The binder covers a largely hydrophobic patch on the bacterial sensor histidine kinase RcsC, formed by two helices and neighboring loops and edged with charged side chains.

Target sequence: MRLRVVVVDDDELIRSLTSSALESRGYEVIACSEPLFCPVYLDRKCPCPQNQLCCDVIITDINMPNMTGLEFIENQRKNGCKVPYMAIMSGSWTDAELEQAKSLGCHVFRKPLSIDVFDEWLDECEKSIDPNRKLSDFPYKNQQD

Starting minibinder, 68 residues: QSDKLSREEFRELFELATKLSEVASKKEELTPEEKKKIVEEIMEKLKKNEFSGMFKEMFLSKAFELLN

Folding the sequences together gives this model.
């Protein structure tokens, strides 16, 4: 099944390798160095129709210089983002960060990460996502209000 | 850019990259000796696998930043 995945990580090595892993699964990958440059970033209420999502999956690192992955996902949820699967990667997790990730409905990855753990989660996403769903065409930053 | 990695090579590279990323996030918590040992282990695994030049350069750059 072909998913559309957004990857956000300021680490070029991780961003490149994660994108390569997703592309090898046949996925459409949109890679960003920070949340504010992502086409799916919401600066207002989500404009997507209920049956036409921007993407299937968001995968973000937690530690980024201008906006953490938790802040990014919180912003997306607050603005009504309908993306069904979101995951956050971190080398360490405090109890507070874990609780916040769970309250936001995020999957948690701990570094160092095996590709098998990554692939297992993506397999679960594929099982749950409607293969006949529609995805929007991306304009960079939605200008329809 | 041109060379595709085998599944096994990619598995090793991905795990090494995420390990290096973890170490970088904890650099203030590690002694210089601990950082050096971990970087040496990663570099030894990189030498054994002959990864593409672009990924190798990215690893070397990140390892240098960690040790300095």
């Amino acid at each position: 099944m072909r998913l559309r995945v957004v990857v956000v990580d300021d680490d070029e090595l991780i961003r490149s390798l994660t994108s390569s892993a997703l592309e090898s699964r046949g996925y459409e990958v949109i890679a960003c160095s920070e949340p504010l440059f992502c086409p799916v970033y919401l600066d207002r209420k989500c404009p997507c129709p209920q049956n036409q999502l921007c993407c299937d999956v968001i995968i973000t690192d937690i530690n980024m210089p201008n906006m953490t992955g938790l802040e990014f996902i919180e912003n997306q949820r607050k603005n009504g983002c309908k993306v069904p699967y979101m995951a956050i990667m971190s080398g360490s997790w405090t109890d507070a960060e874990l609780e916040q990730a769970k309250s936001l409905g995020c999957h948690v990855f701990r570094k160092p990460l095996s590709i098998d753990v990554f692939d297992e989660w993506l397999d679960e996403c594929e099982k749950s996502i409607d293969p006949n769903r529609k995805l929007s065409d991306f304009p960079y930053k939605n200008q329809q209000d | 850019q041109s060379d595709k990695l085998s599944r096994e090579e990619f598995r090793e590279l991905f795990e090494l990259a995420t390990k290096l990323s973890e170490v970088a996030s904890k650099k203030e918590e590690l002694t210089p000796e601990e950082k050096k040992k971990i970087v040496e282990e990663i570099m030894e695994k990189l030498k054994k696998n002959e990864f593409s030049g672009m990924f190798k350069e990215m690893f070397l750059s990140k390892a240098f930043e960690l040790l300095n």

The binder's first helix lays Phe10, Phe14, Ala17 and Thr18 across a surface that includes target Leu13, Ile14, Leu17, Leu113 and Ile115. Its third helix adds Phe55, Met58 and Phe59, while salt bridges reach target Asp11, Asp116 and Asp119.

Each design applies binder mutations to the baseline, the best sequence so far. All structures and binding outcomes here are computational estimates, and none has been measured.

## Design 1: Lys62Gln

Lys62Gln leaves computed binding about the same. On the third helix, a salt bridge to target Asp11 becomes a hydrogen bond, and elsewhere binder Arg7 loses its bridge to target Asp119. A neutral polar partner seems sufficient for Asp11, but the starting sequence remains the baseline.

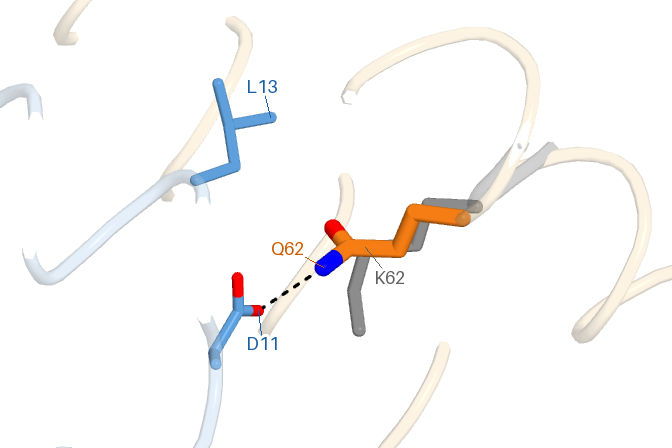
Lys62Gln beside target Asp11 and Leu13, with the old side chain gray, the new one orange and target residues blue. Only one of the repeated predictions is pictured each time, with dashes for its possible hydrogen bonds; some don't hold up in repeat predictions, and the text doesn't count them.

## Design 2: Glu15Met + Ser61Lys

Glu15Met + Ser61Lys outperforms the baseline in silico. Glu15, on the first helix, only grazes the target, whereas methionine rests against target Pro112, Leu113 and Ser114. On the third helix, lysine replaces an unengaged serine and forms a salt bridge with target Glu12. Either could explain the gain, and both are carried forward.

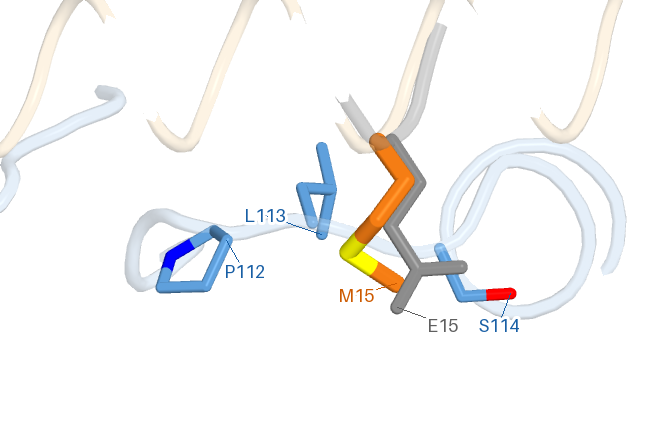
Glu15Met beside target Pro112, Leu113 and Ser114.

## Design 3: Ala17Ile

Ala17Ile is computed to be strongly unfavorable. The alanine sits against target Leu13, and with isoleucine the model finds no reliable placement for the binder. A bulky, branched side chain probably crowds this close approach.

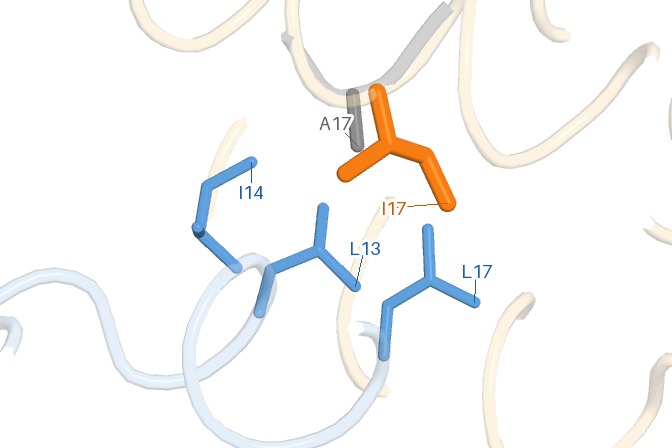
Ala17Ile beside target Leu13, Ile14 and Leu17.

## Design 4: Ala17Met

With Ala17Met, computed binding goes down. Methionine reaches beyond target Leu13 to Ile14 and Leu17, and binder Phe14 gains target Phe118. However, binder Thr18 loses target Ile14, and binder Lys62 fits less closely against target Asp11. The flexible side chain apparently finds room at its neighbors' expense.

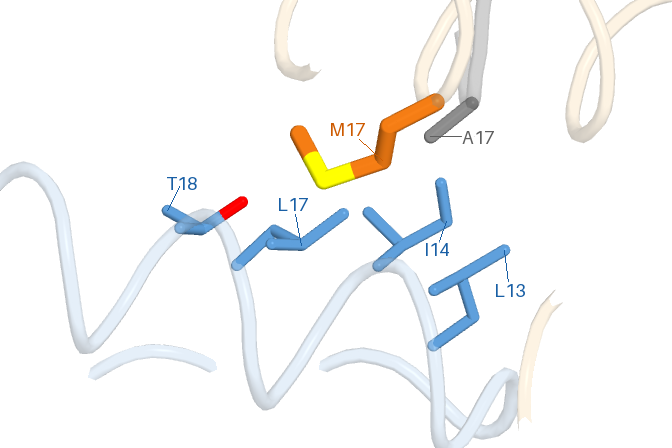
Ala17Met among target Leu13, Ile14, Leu17 and Thr18.

## Design 5: Ala17Pro

Ala17Pro is far less likely to bind, by the model. No dependable complex emerges to show what becomes of the contact with target Leu13. Proline lacks the backbone hydrogen that a helix needs, so it may distort the binder's first helix.

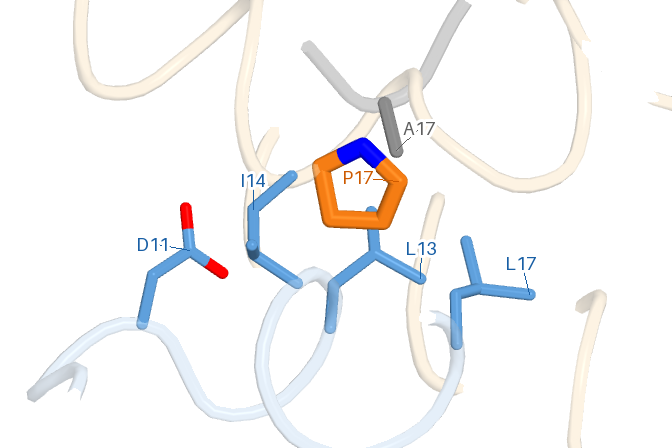
Ala17Pro laid onto the baseline pose, near target Asp11, Leu13, Ile14 and Leu17.

## Design 6: Arg7Phe + Phe14Val

Arg7Phe + Phe14Val underperforms badly in silico. In the baseline, Arg7 bridges to target Asp116 and Asp119, while Phe14 lies against target Leu17, Leu113, Ser114 and Ile115. The variant cannot be placed with confidence, which could reflect the lost charge, the smaller hydrophobic anchor or both.

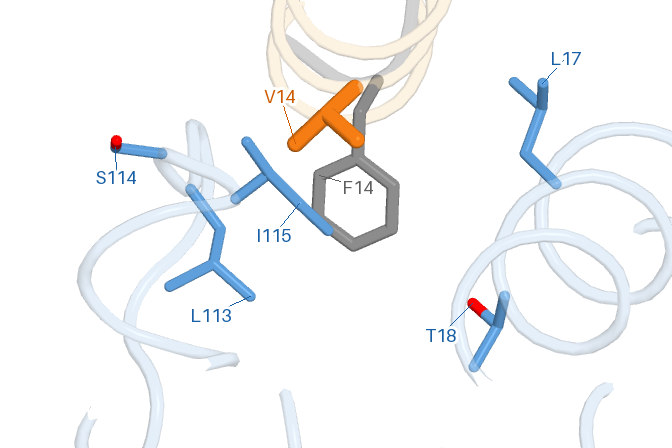
Phe14Val laid onto the baseline pose, near target Leu17, Thr18, Leu113 and Ile115.

## Design 7: Lys19Val

Lys19Val is computed to be roughly neutral. Either side chain touches target Pro112 from the first helix, suggesting that the charge matters little here. Binder Ser21 loses its packing against target Lys111, and the mutation is not kept.

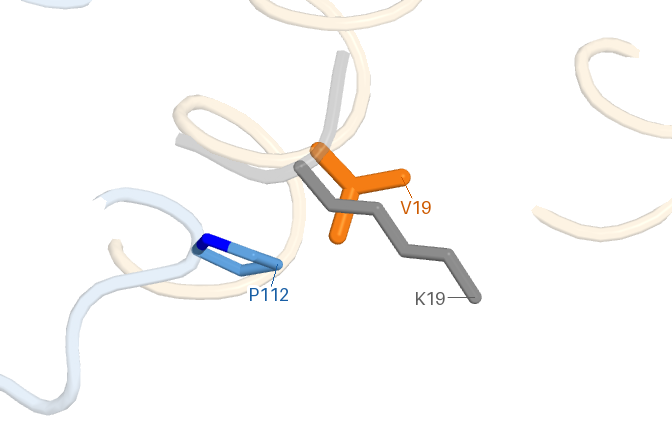
Lys19Val beside target Pro112.

## Design 8: Phe55Leu

Phe55Leu performs about as well as the baseline in silico. Phenylalanine meets target Ser16 and Leu17, while leucine retains only Leu17. Hydrophobic cover may matter more than the ring, but without a gain the baseline stands.

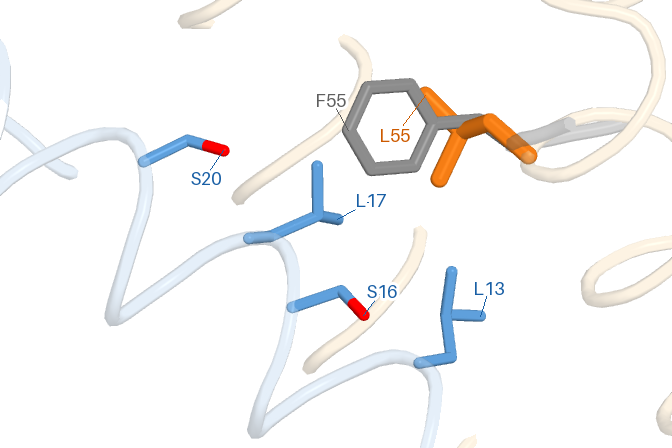
Phe55Leu near target Leu13, Ser16, Leu17 and Ser20.

## Design 9: Ala17Val + Glu22Thr

Computed binding falls with Ala17Val + Glu22Thr. Like methionine, valine adds target Ile14 and Leu17 while binder Thr18 loses Ile14. Further along the helix, Thr22 keeps target Gly91 and Lys111 but gives up Pro112. Crowding at position 17 is again plausible, though the two effects cannot be separated.

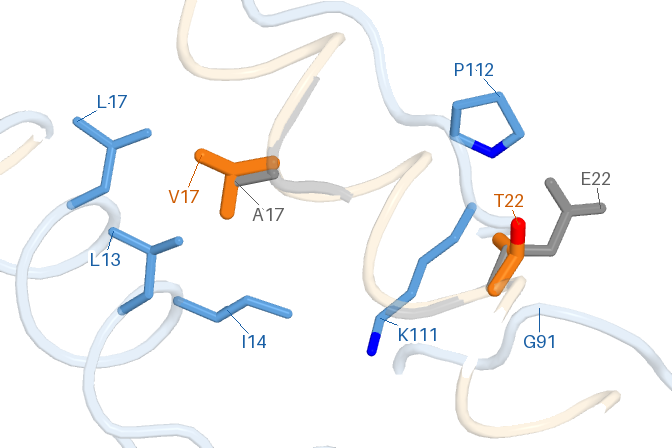
Ala17Val + Glu22Thr with target Leu13, Ile14, Leu17, Gly91, Lys111 and Pro112.

## Design 10: Phe10Tyr + Arg11Pro

By the model, Phe10Tyr + Arg11Pro is much less likely to bind. Baseline Phe10 covers target Leu17, Ser20, Ala21 and Ile115, and Arg11 pairs with target Asp116. The variant has no trustworthy bound arrangement. Proline removes the charge and may bend the helix, while tyrosine's hydroxyl may be awkward to bury.

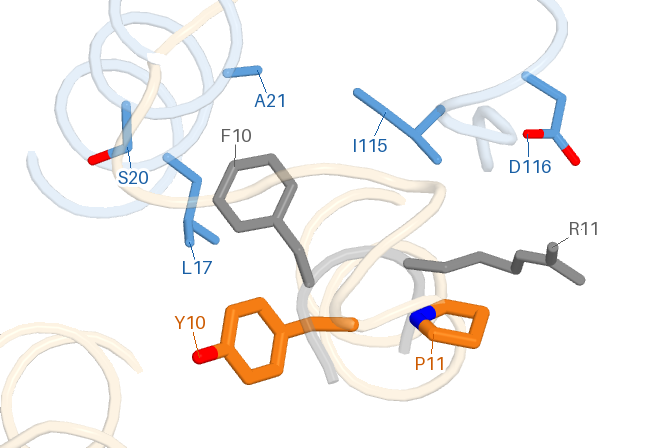
Phe10Tyr + Arg11Pro laid onto the baseline pose, near target Leu17, Ser20, Ala21, Ile115 and Asp116.

## Design 11: Met15Arg

Met15Arg sends computed binding sharply up and joins the baseline. Arginine only brushes target Pro112, giving up methionine's fit against Pro112, Leu113 and Ser114. Binder Ser21 gains a hydrogen bond to target Asp11, while binder Phe10, Phe14 and Thr18 lose target Leu17, Ile115 and Ile14, respectively. The helix may settle differently, but the contacts do not readily explain so large a gain.

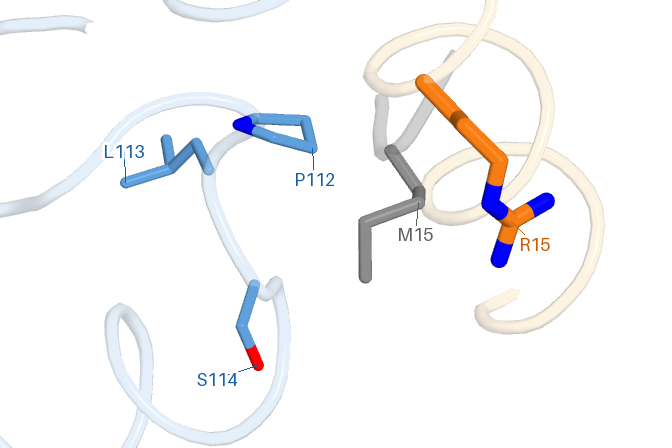
Met15Arg beside target Pro112, Leu113 and Ser114.

## Design 12: Lys4Leu + Met54Lys

Lys4Leu + Met54Lys is computed to be highly unfavorable. Neither position 4, in a loop, nor position 54, on the third helix, steadily touches the target before or after. Binder Phe10 and Phe14 regain target Leu17 and Ile115, but Phe14 leaves target Thr18 and binder Ser21 loses its bond to target Asp11. The effect appears indirect.

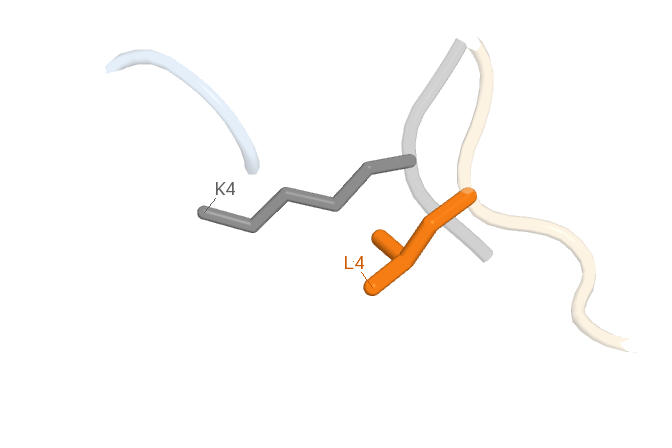
Lys4Leu, with no target residue close enough to draw.

## Design 13: Lys4Leu

Lys4Leu alone also underperforms by a wide margin in silico, so this mutation suffices for a large loss. The position still makes no steady target contact, yet binder Phe10 and Phe14 shift as in the previous design. How the loop exerts this effect is unclear.

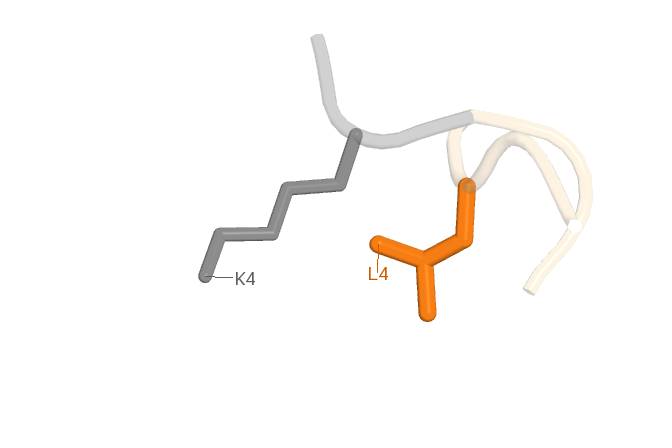
Lys4Leu with the old binder laid onto the new pose and no target residue near enough to draw.

## Design 14: Ser52Gln + Lys62Gln

Computed binding drops steeply with Ser52Gln + Lys62Gln. Loop position 52 stays unengaged, and Gln62 trades the salt bridge with target Asp11 for a hydrogen bond. Binder Phe14 again exchanges target Thr18 for Ile115. The earlier neutrality of Lys62Gln casts suspicion on Ser52Gln, but that comparison used a different baseline.

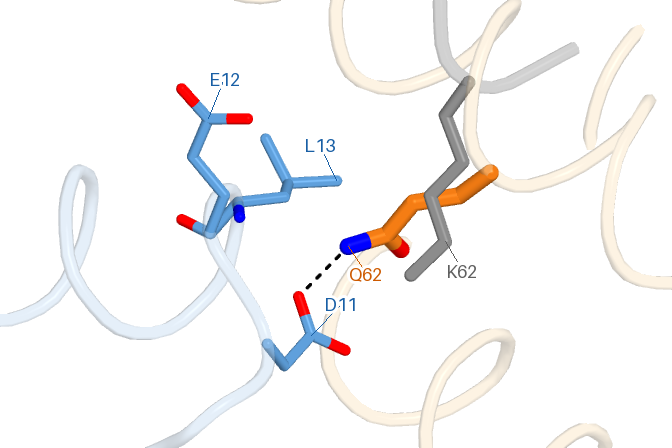
Lys62Gln near target Asp11, Glu12 and Leu13.

## Design 15: Met58Leu + Lys62Gln

Met58Leu + Lys62Gln is about as likely to bind as the baseline, by the model. Leucine keeps target Glu12 and Leu13 but loses Ser16. Gln62 hydrogen bonds to target Asp11, while binder Ser21 no longer does. The pair is tolerated but not carried forward.

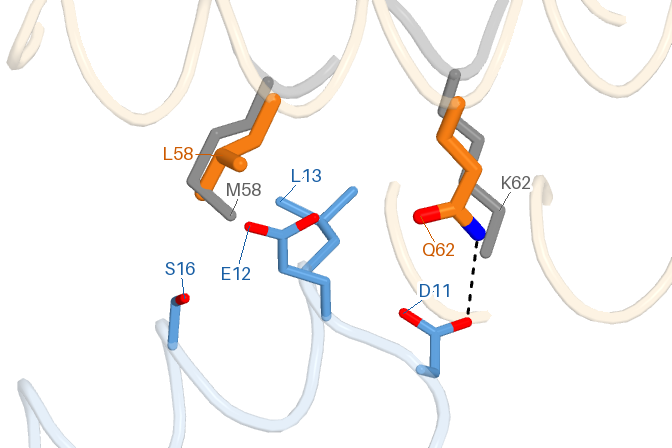
Met58Leu + Lys62Gln beside target Asp11, Glu12, Leu13 and Ser16.

## Design 16: Met58Ile

Met58Ile underperforms in silico. Isoleucine keeps target Glu12 and Leu13 and loses Ser16, and binder Ser21 releases target Asp11. The leucine design shares these changes, so contacts alone do not explain the difference. Isoleucine's branching next to the backbone may suit this helical site less well.

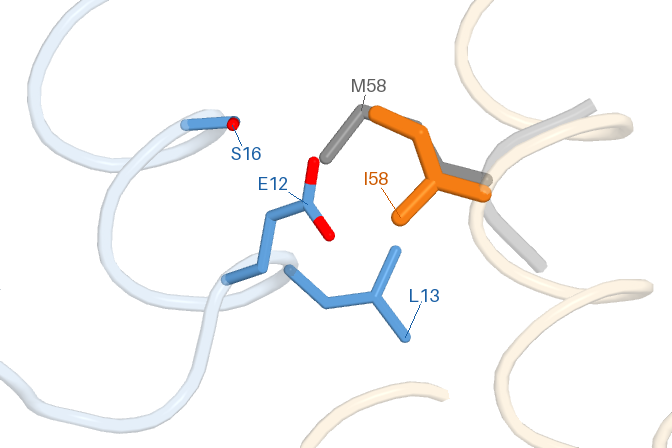
Met58Ile beside target Glu12, Leu13 and Ser16.

## What the predictions favor

The best design is Design 11, which differs from the start by Glu15Arg + Ser61Lys and far outperforms it in silico, with a confidently predicted interface.

Final sequence: QSDKLSREEFRELFRLATKLSEVASKKEELTPEEKKKIVEEIMEKLKKNEFSGMFKEMFLKKAFELLN

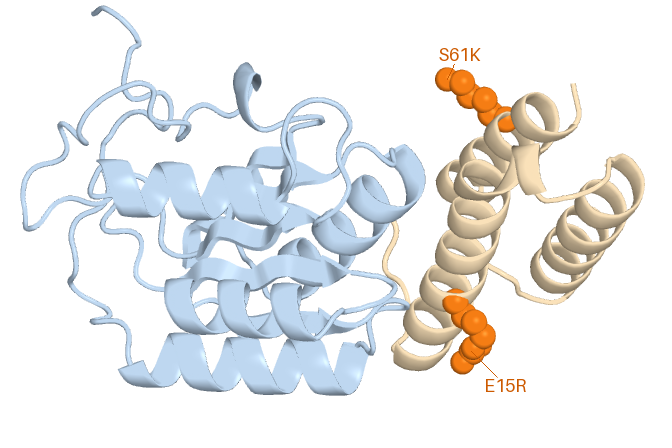
The final complex, with the target pale blue, the binder pale orange and side chains that differ from the start as orange spheres.

The predictions favor a hydrophobic center, with binder Phe10, Leu13, Phe14, Phe55, Met58 and Phe59 covering the surface around target Leu13, Leu17 and Ile115. Binder position 17 does best as alanine. Leucine appears acceptable at 55 and 58, while isoleucine at 58 is disfavored.

At the acidic rim, the favored binder sets Arg7 and Arg11 against target Asp116, with Arg7 also reaching Asp119. It offers Ser21 and Lys62 to target Asp11, although glutamine can serve at 62 in some backgrounds. Arginine is preferred to methionine at binder position 15 despite making little contact.

The model argues against enlarging binder Ala17, placing proline in the first helix, or removing Arg7 and Phe14 together. It also favors keeping binder Lys4 and possibly Ser52, so loop residues cannot be assumed free to change just because they lie outside the interface.